The target is a Fis family transcriptional regulator from Gammaproteobacteria.

Target sequence: MKKSEKKINNQLLKALTEACEASLERFDGFVWLTHFVNYSHFPDSLSVVCIFDTNRQLDNLRHSDNAGSMAQLIKQTLSAQGIEIKDINKHIRFDTEEACKKENAGKWNLRFNQRSAYH

Starting nanobody, numbered sequentially along the chain: EVQLVESGGGLVQPGGSLTLSCAASGSTSSLYWMAWYRQAPGKKRELVAGITSDRLELYMDSVKGRFTISRDNAKNSVYLQMNSLRAEDTAVYYCAASDFYAAVLKGGYWGQGTLVTVSS

Predicted complex (target, then binder):
């Protein structure tokens, strides 16, 4: 990994850790988040996957101002680490523990590998 | 199907040093994230330091400059060198691992924890 790519990854890990901790406090049903990136196409390739517990809780988020609030939180934490994202909504994906349990027996590595949209 | 075994906890004086070790066994082929979390009495469990399989390191501000995380991918082991220990570092320290990064690790694998006490 190049020195510049290591710096970007460290910035991402720090920013998204802060975003995850803040999201746990603010959004009902939020459980965790992760990210995927191809450094050859950064920042366009950045994908942040936000995981909620149930489909209903995620639907509640999407039918409220909270989806926009979560997107702005993530953008702000990335910006605080020096990562500027023009349209944060293009980089955010949502999923649920409920869907993973039903479709993949709760195995997130299987689900992420099957869903190309996350990469 | 991954087991994590911590070692190295104990009683240490303020300003002292301690090394925590954690060995992973079982189906360890895809452990991307390995980390140390800690929980003091009456507090939430918090990330202390983490390291990726590419050996990129993340530290919480409270331990930066005092703690060093490292990993040996061949042994599937992660280490936490703790220097300049303070009373506020007293906690149960948990080793954790997962296929993906997560600051609050709900899935993944956890050790049983090892107690670190910093006291005169």
């Amino acid at each position: 990994m190049k020195k510049s790519e290591k710096k970007i990854n460290n910035q991402l890990l720090k920013a998204l850790t802060e975003a995850c901790e803040a999201s746990l406090e603010r959004f009902d049903g939020f459980v965790w988040l992760t990210h995927f990136v191809n450094y050859s196409h950064f920042p366009d390739s950045l994908s942040v996957v936000c995981i909620f517990d149930t489909n209903r809780q995620l639907d509640n988020l999407r039918h409220s101002d909270n989806a926009g609030s979560m997107a702005q939180l993530i953008k702000q934490t990335l910006s605080a680490q020096g990562i500027e994202i023009k349209d944060i909504n293009k980089h955010i994906r949502f999923d649920t523990e409920e869907a993973c349990k039903k479709e993949n027996a709760g195995k997130w590595n299987l689900r992420f590998n099957q869903r190309s949209a996350y990469h | 199907e991954v087991q994590l075994v911590e070692s190295g906890g104990g009683l240490v004086q303020p300003g002292g040093s301690l090394t925590l070790s954690c060995a992973a066994s079982g189906s360890t082929s895809s452990l991307y994230w390995m980390a140390w979390y800690r929980q003091a009495p009456g507090k939430k469990r918090e990330l202390v330091a983490g390291i990726t399989s590419d050996r990129l390191e993340l530290y919480m501000d409270s331990v930066k400059g005092r703690f060093t995380i490292s990993r040996d991918n061949a042994k599937n082991s992660v280490y936490l060198q703790m220097n300049s220990l303070r009373a506020e570092d007293t906690a149960v320290y948990y080793c954790a691992a997962s296929d993906f990064y997560a600051a609050v690790l709900k899935g993944g694998y956890w050790g049983q924890g090892t107690l670190v006490t910093v006291s005169s």

All structures and outcomes here are computed predictions, untested by experiment.

Q: With the starting nanobody as the reference, would the Y32Q design outcompete it for the target?

A: Plausibly not; the two are predicted to be evenly matched. Neither tyrosine nor glutamine at this CDR1 position keeps a steady contact with the target, which may explain the tie. A hydrogen bond from binder Asp99 to target Asn109 disappears at no evident cost. The reference is unchanged.

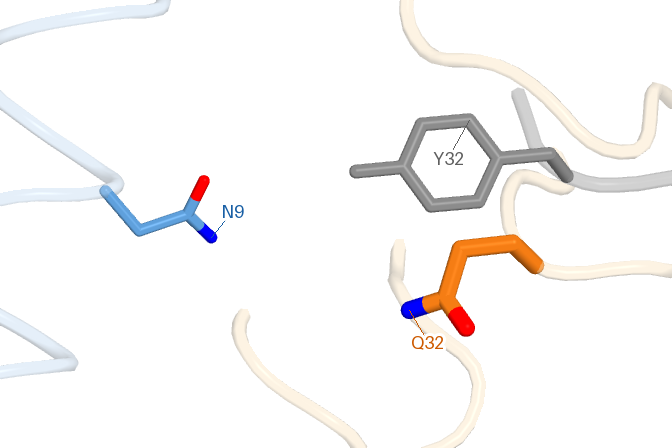
Y32Q, with the old side chain in gray, the new one in orange and target Asn9 in blue. Only one of the repeated predictions is pictured each time, with dashes for its possible hydrogen bonds; some don't hold up in repeat predictions, and the text doesn't count them.

Q: Should I expect L56M to boost binding?

A: No, expect no change. In CDR2, Leu56 rests against target Met1, Lys6 and Asn9. Methionine keeps Met1 and Lys6 but lets go of Asn9. Being nonpolar and of similar size, it probably does much the same job. Leucine stays.

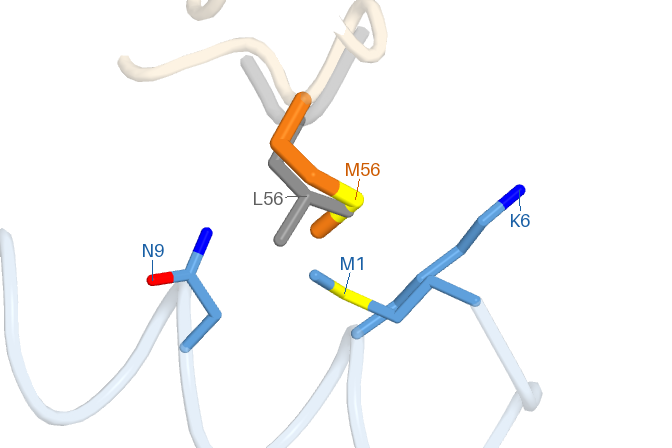
L56M with target Met1, Lys6 and Asn9.

Q: Might the Y101S design be expected to bind the target more poorly?

A: No; predicted binding is similar. In CDR3, Tyr101 lies against target Leu13 and His35 while its backbone hydrogen-bonds to target Thr34. Serine keeps that backbone bond and trades the ring's packing for hydrogen bonds to Thr34 and His35. Elsewhere, binder Leu56 loses target Met1, and binder Asp99 loses target Asn109. The gains and losses seem to cancel, and the replacement is not adopted.

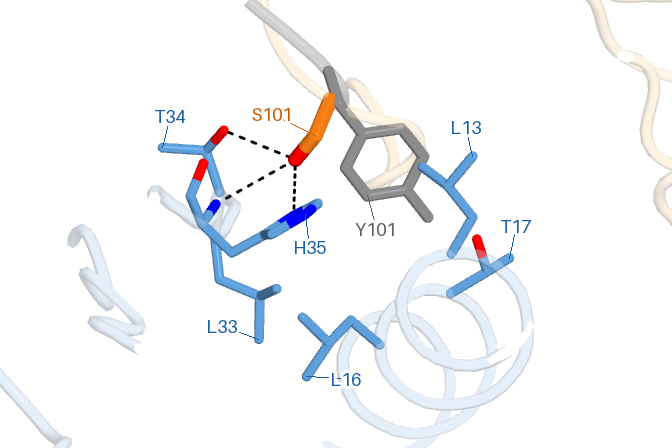
Y101S with target Leu13, Thr34, His35 and neighbors.

Q: Is L56P something I'd regret ordering, binding-wise?

A: Probably; binding is predicted to get worse. Leucine touches target Met1, Lys6 and Asn9, but the proline design cannot be placed reliably on the target, so its contacts are unknown. Proline restricts the backbone and lacks an amide hydrogen, so it may distort CDR2. The reference stands.

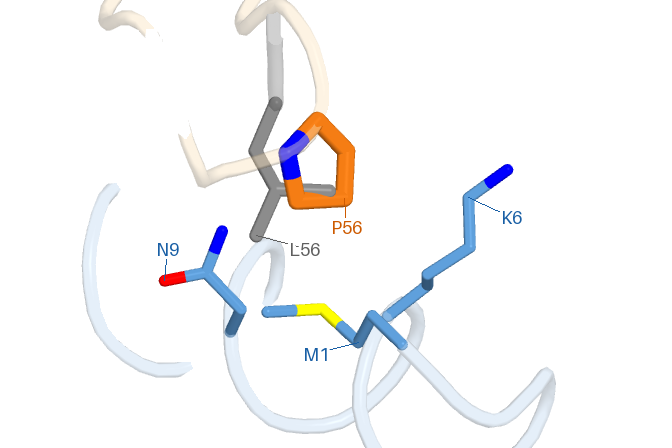
L56P with target Met1, Lys6 and Asn9.

Q: What impact does L56I have on binding strength?

A: Predicted binding strength increases, and this design becomes the reference. Isoleucine keeps leucine's contacts with target Met1 and Lys6 and drops Asn9, just as methionine does, so the contacts do not explain the gain. Its branch close to the backbone may steady the loop or fit the surface more snugly.

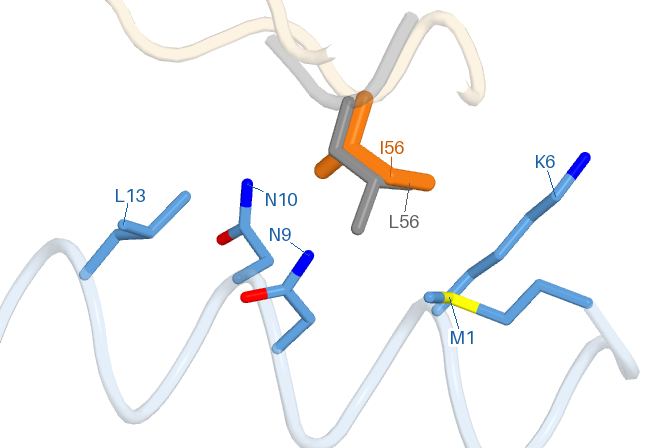
L56I with target Met1, Lys6, Asn9, Asn10 and Leu13.

Q: Would the L58V design outcompete this reference?

A: No, it is predicted to lose. Leu58 in CDR2 leans on Leu13 and Lys14 of a target helix, whereas valine touches only Leu13. One carbon shorter, it probably cannot reach the nonpolar stem of the lysine. Leu58 is kept.

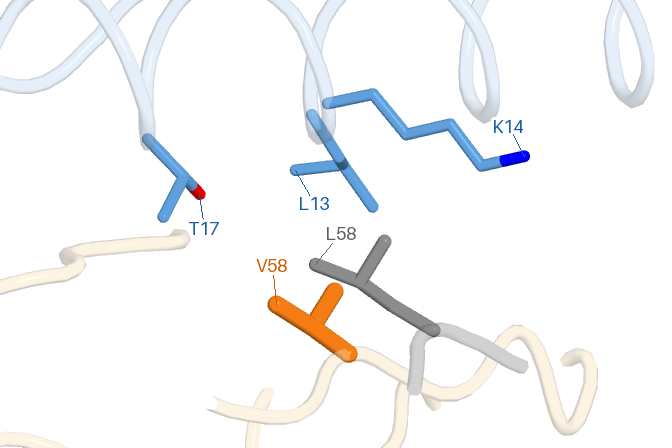
L58V with target Leu13, Lys14 and Thr17.

Q: Should I expect Y101F to boost binding?

A: Yes, a boost is predicted. In the current reference, Tyr101 also hydrogen-bonds to target Thr17 and the backbone of target Leu13. Phenylalanine gives up those bonds but keeps the packing against target Leu13 and His35 and the backbone bond to Thr34. Binder Val104 also gains contact with target Trp32.

A partly buried hydroxyl must shed water, and its hydrogen bonds here may not repay that cost. Serine's extra hydrogen bonds likewise bring no net gain. The reference now carries L56I+Y101F.

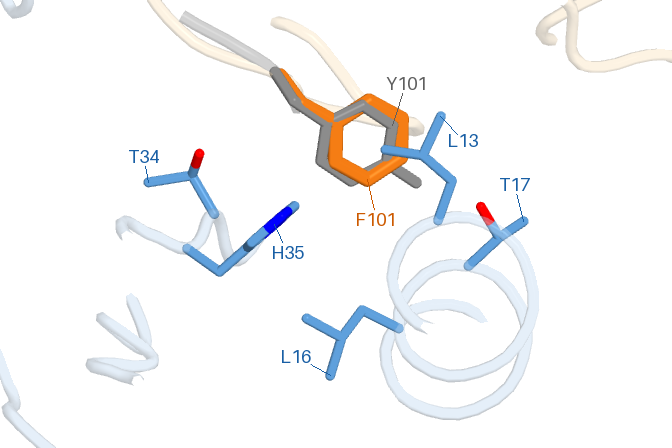
Y101F with target Leu13, Leu16, Thr17, Thr34 and His35.

Q: Might the I56E design be expected to bind more poorly?

A: Yes, poorer binding is expected. Ile56 now sits against target Lys6, Asn9 and Asn10. Glutamate touches target Met1 and Lys6 but forms no salt bridge with the lysine. Binder Tyr32 loses a hydrogen bond to target Asn9, and binder Asp54 and Val104 part from target Met1 and Trp32, respectively. The site seems to suit a nonpolar side chain better than a charge, despite its polar residues. Ile56 stays.

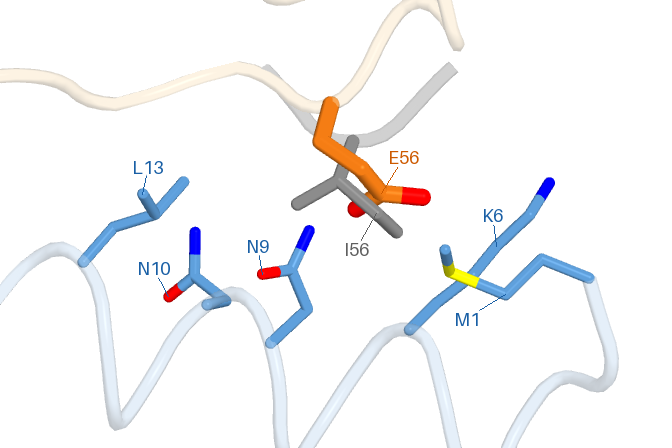
I56E with target Met1, Lys6, Asn9, Asn10 and Leu13.

Q: Is F100Y something I'd regret ordering, binding-wise?

A: No, it greatly improves predicted binding. Phe100 in CDR3 nestles among target Trp32, Phe36, Trp108, Asn109 and Phe112, a largely aromatic patch well suited to a ring. Tyrosine touches the same residues and shows no new hydrogen bond, so the contacts leave this large gain unexplained. Its hydroxyl might suit a polar or water-exposed edge of the patch. The reference becomes L56I+F100Y+Y101F.

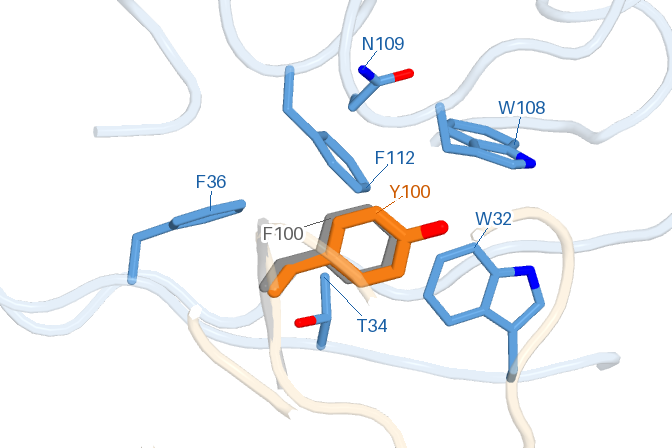
F100Y with target Trp32, Thr34, Phe36, Trp108, Asn109 and Phe112.

Q: How does V104P affect binding strength?

A: Predicted binding strength falls sharply. Val104 in CDR3 meets target Cys20 and Trp32, and proline keeps these and adds Leu24. Binder Ala103 leaves target Thr17 for Cys20 and makes a backbone hydrogen bond with target Leu33, while the backbone of binder Glu57 bonds to target Asn10.

These added contacts do not account for a decline. The change at Ala103 suggests that proline forces the loop into a less favorable shape. Valine is retained.

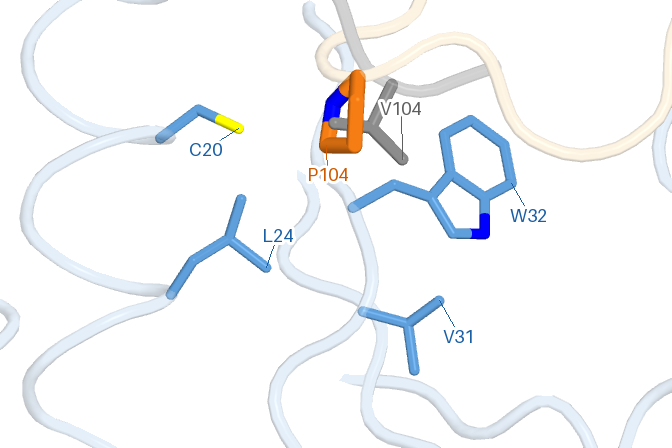
V104P with target Cys20, Leu24, Val31 and Trp32.

Q: Would the E57T design outcompete the reference?

A: No, it is expected to lose. Glu57 in CDR2 only grazes target Asn10, and threonine makes no lasting contact. Binder Met60, in the framework, also comes away from target Thr17. With so little direct contact at stake, the effect may be indirect, through the shape of the segment carrying binder Ile56 and Leu58. Glu57 remains.

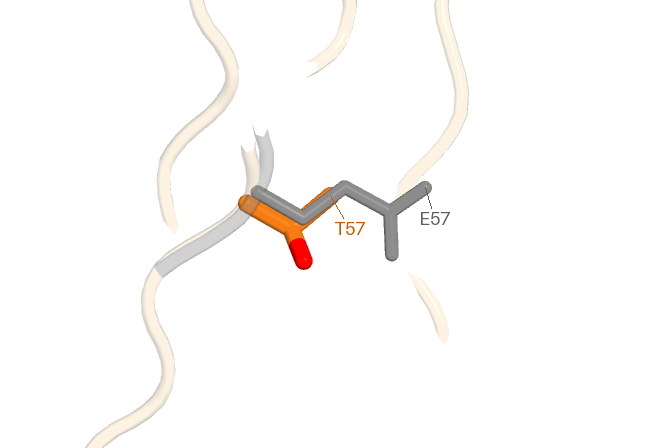
E57T, with no target residue near enough to be drawn.

Q: Should I expect L58V to boost binding now that the reference includes F100Y+Y101F?

A: No, expect a steep decline. Valine again holds target Leu13 and loses Lys14. This time, binder Met60 also loses target Thr17, and binder Tyr100 loses target Phe36 and Asn109. Leucine's reach may help seat the whole nanobody, so that shortening it disturbs CDR3 as well. The reference keeps Leu58.

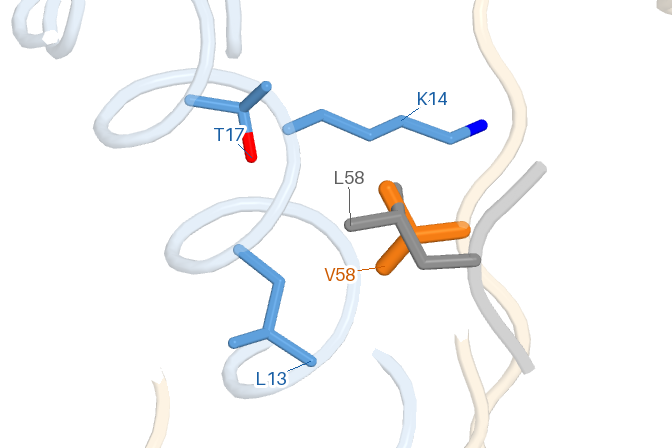
L58V with target Leu13, Lys14 and Thr17.

Q: Might the Y100M design be expected to bind more poorly?

A: Yes, much poorer binding is expected. Methionine keeps target Trp32 and Phe112 and picks up Thr34, but gives up Phe36, Trp108 and Asn109. Binder Asp99 gains a hydrogen bond to target Asn109, while binder Asp54 and Val104 lose target Met1 and Trp32, respectively. A slim, flexible chain apparently cannot cover this patch as a flat ring does. Tyr100 stays.

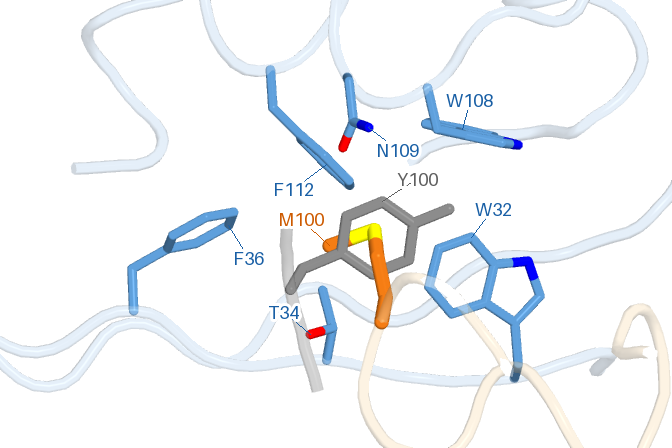
Y100M with target Trp32, Thr34, Phe36, Trp108, Asn109 and Phe112.

Q: Would I regret ordering I56D, as far as binding goes?

A: Probably; modelled binding gets far worse. In place of isoleucine's packing against target Lys6, Asn9 and Asn10, aspartate touches Met1 and Lys6 and hydrogen-bonds to Asn9. Binder Tyr100 loses target Asn109, and binder Val104 loses target Trp32. As with glutamate, no salt bridge forms, and stripping water from the carboxylate likely costs more than the new bond returns. Isoleucine is kept.

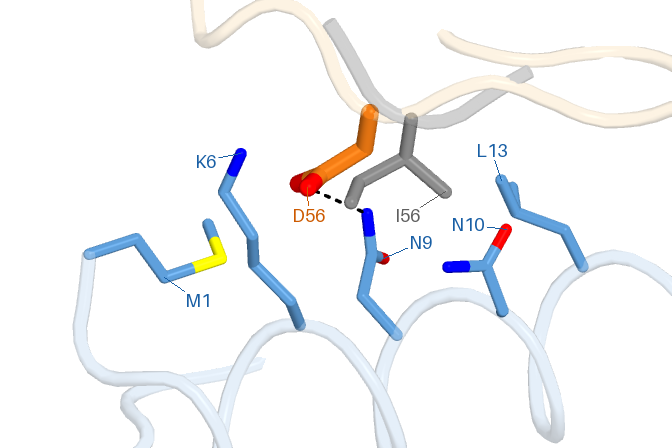
I56D with target Met1, Lys6, Asn9, Asn10 and Leu13.

Q: What does T52V do to binding strength?

A: Computed binding strength drops a long way. Thr52 in CDR2 just brushes target Asn9 and Leu13, and valine has no stable contact. Binder Leu58 also loses target Leu13, and binder Met60 loses target Thr17. Valine has nearly threonine's shape, with a methyl in place of the hydroxyl, so that hydroxyl may help hold CDR2 in position. The replacement is discarded.

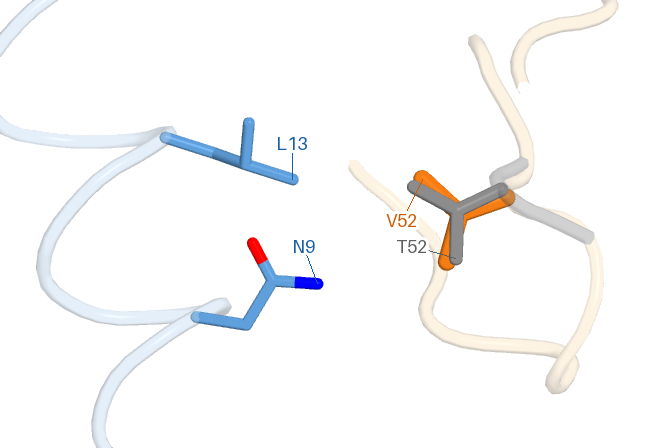
T52V with target Asn9 and Leu13.

Q: Would the K106E design outcompete the reference?

A: No, it is predicted to lose by a wide margin. Lysine and glutamate at this CDR3 position both lie against target Val31 and Trp32, and binder Asp99 even gains a hydrogen bond to target Asn109. The contacts offer no explanation, but the reversed charge may be repelled by nearby target Glu97. Lys106 stays.

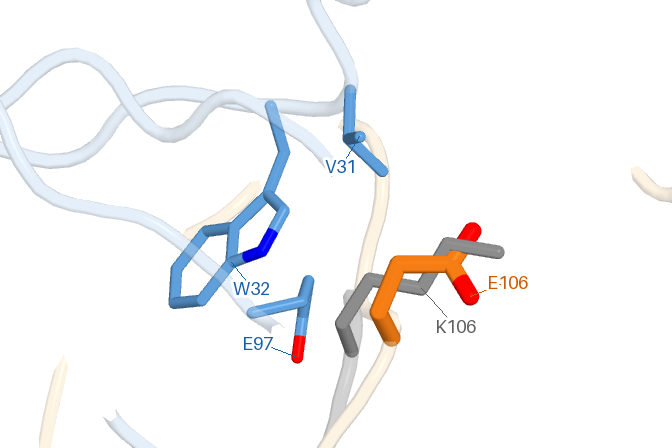
K106E with target Val31, Trp32 and Glu97.

The best design overall is L56I+F100Y+Y101F. It is predicted to bind far better than the starting nanobody, and its interface is modelled with confidence.

Final sequence: EVQLVESGGGLVQPGGSLTLSCAASGSTSSLYWMAWYRQAPGKKRELVAGITSDRIELYMDSVKGRFTISRDNAKNSVYLQMNSLRAEDTAVYYCAASDYFAAVLKGGYWGQGTLVTVSS

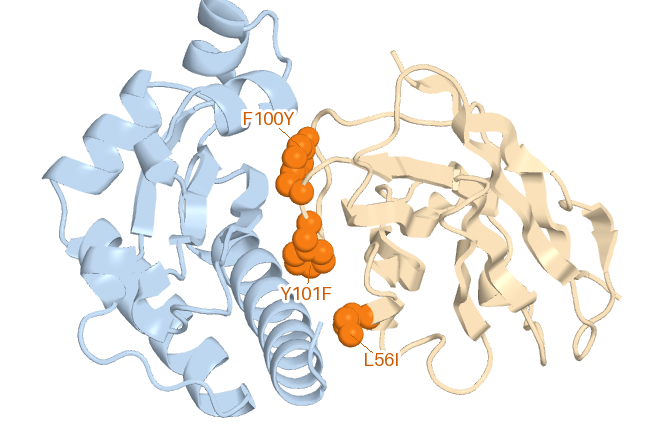
The final complex, with the target in pale blue, the binder in pale orange and the L56I+F100Y+Y101F side chains as orange spheres.

For this target, the predictions favor an interface carried by aromatic and nonpolar packing from CDR3 and CDR2. In CDR3, they favor a ring at position 100, with tyrosine the best of those tried, against target Trp32, Phe36, Trp108 and Phe112. At 101 they favor phenylalanine against target Leu13 and His35, its backbone bonded to Thr34. Valine is preferred to proline at 104, and lysine to glutamate at 106.

In CDR2, they favor isoleucine at 56 against target Lys6, Asn9 and Asn10, and leucine at 58, long enough to span target Leu13 and Lys14. Binder Thr52 and Glu57 appear worth keeping even though they hardly touch the target.

The predictions argue against proline at binder position 56 or 104, negative charge at 56 or 106, a shorter side chain at 58 and loss of the ring at 100. They also caution against judging a design by its added contacts, since new hydrogen bonds accompany both ties and large losses.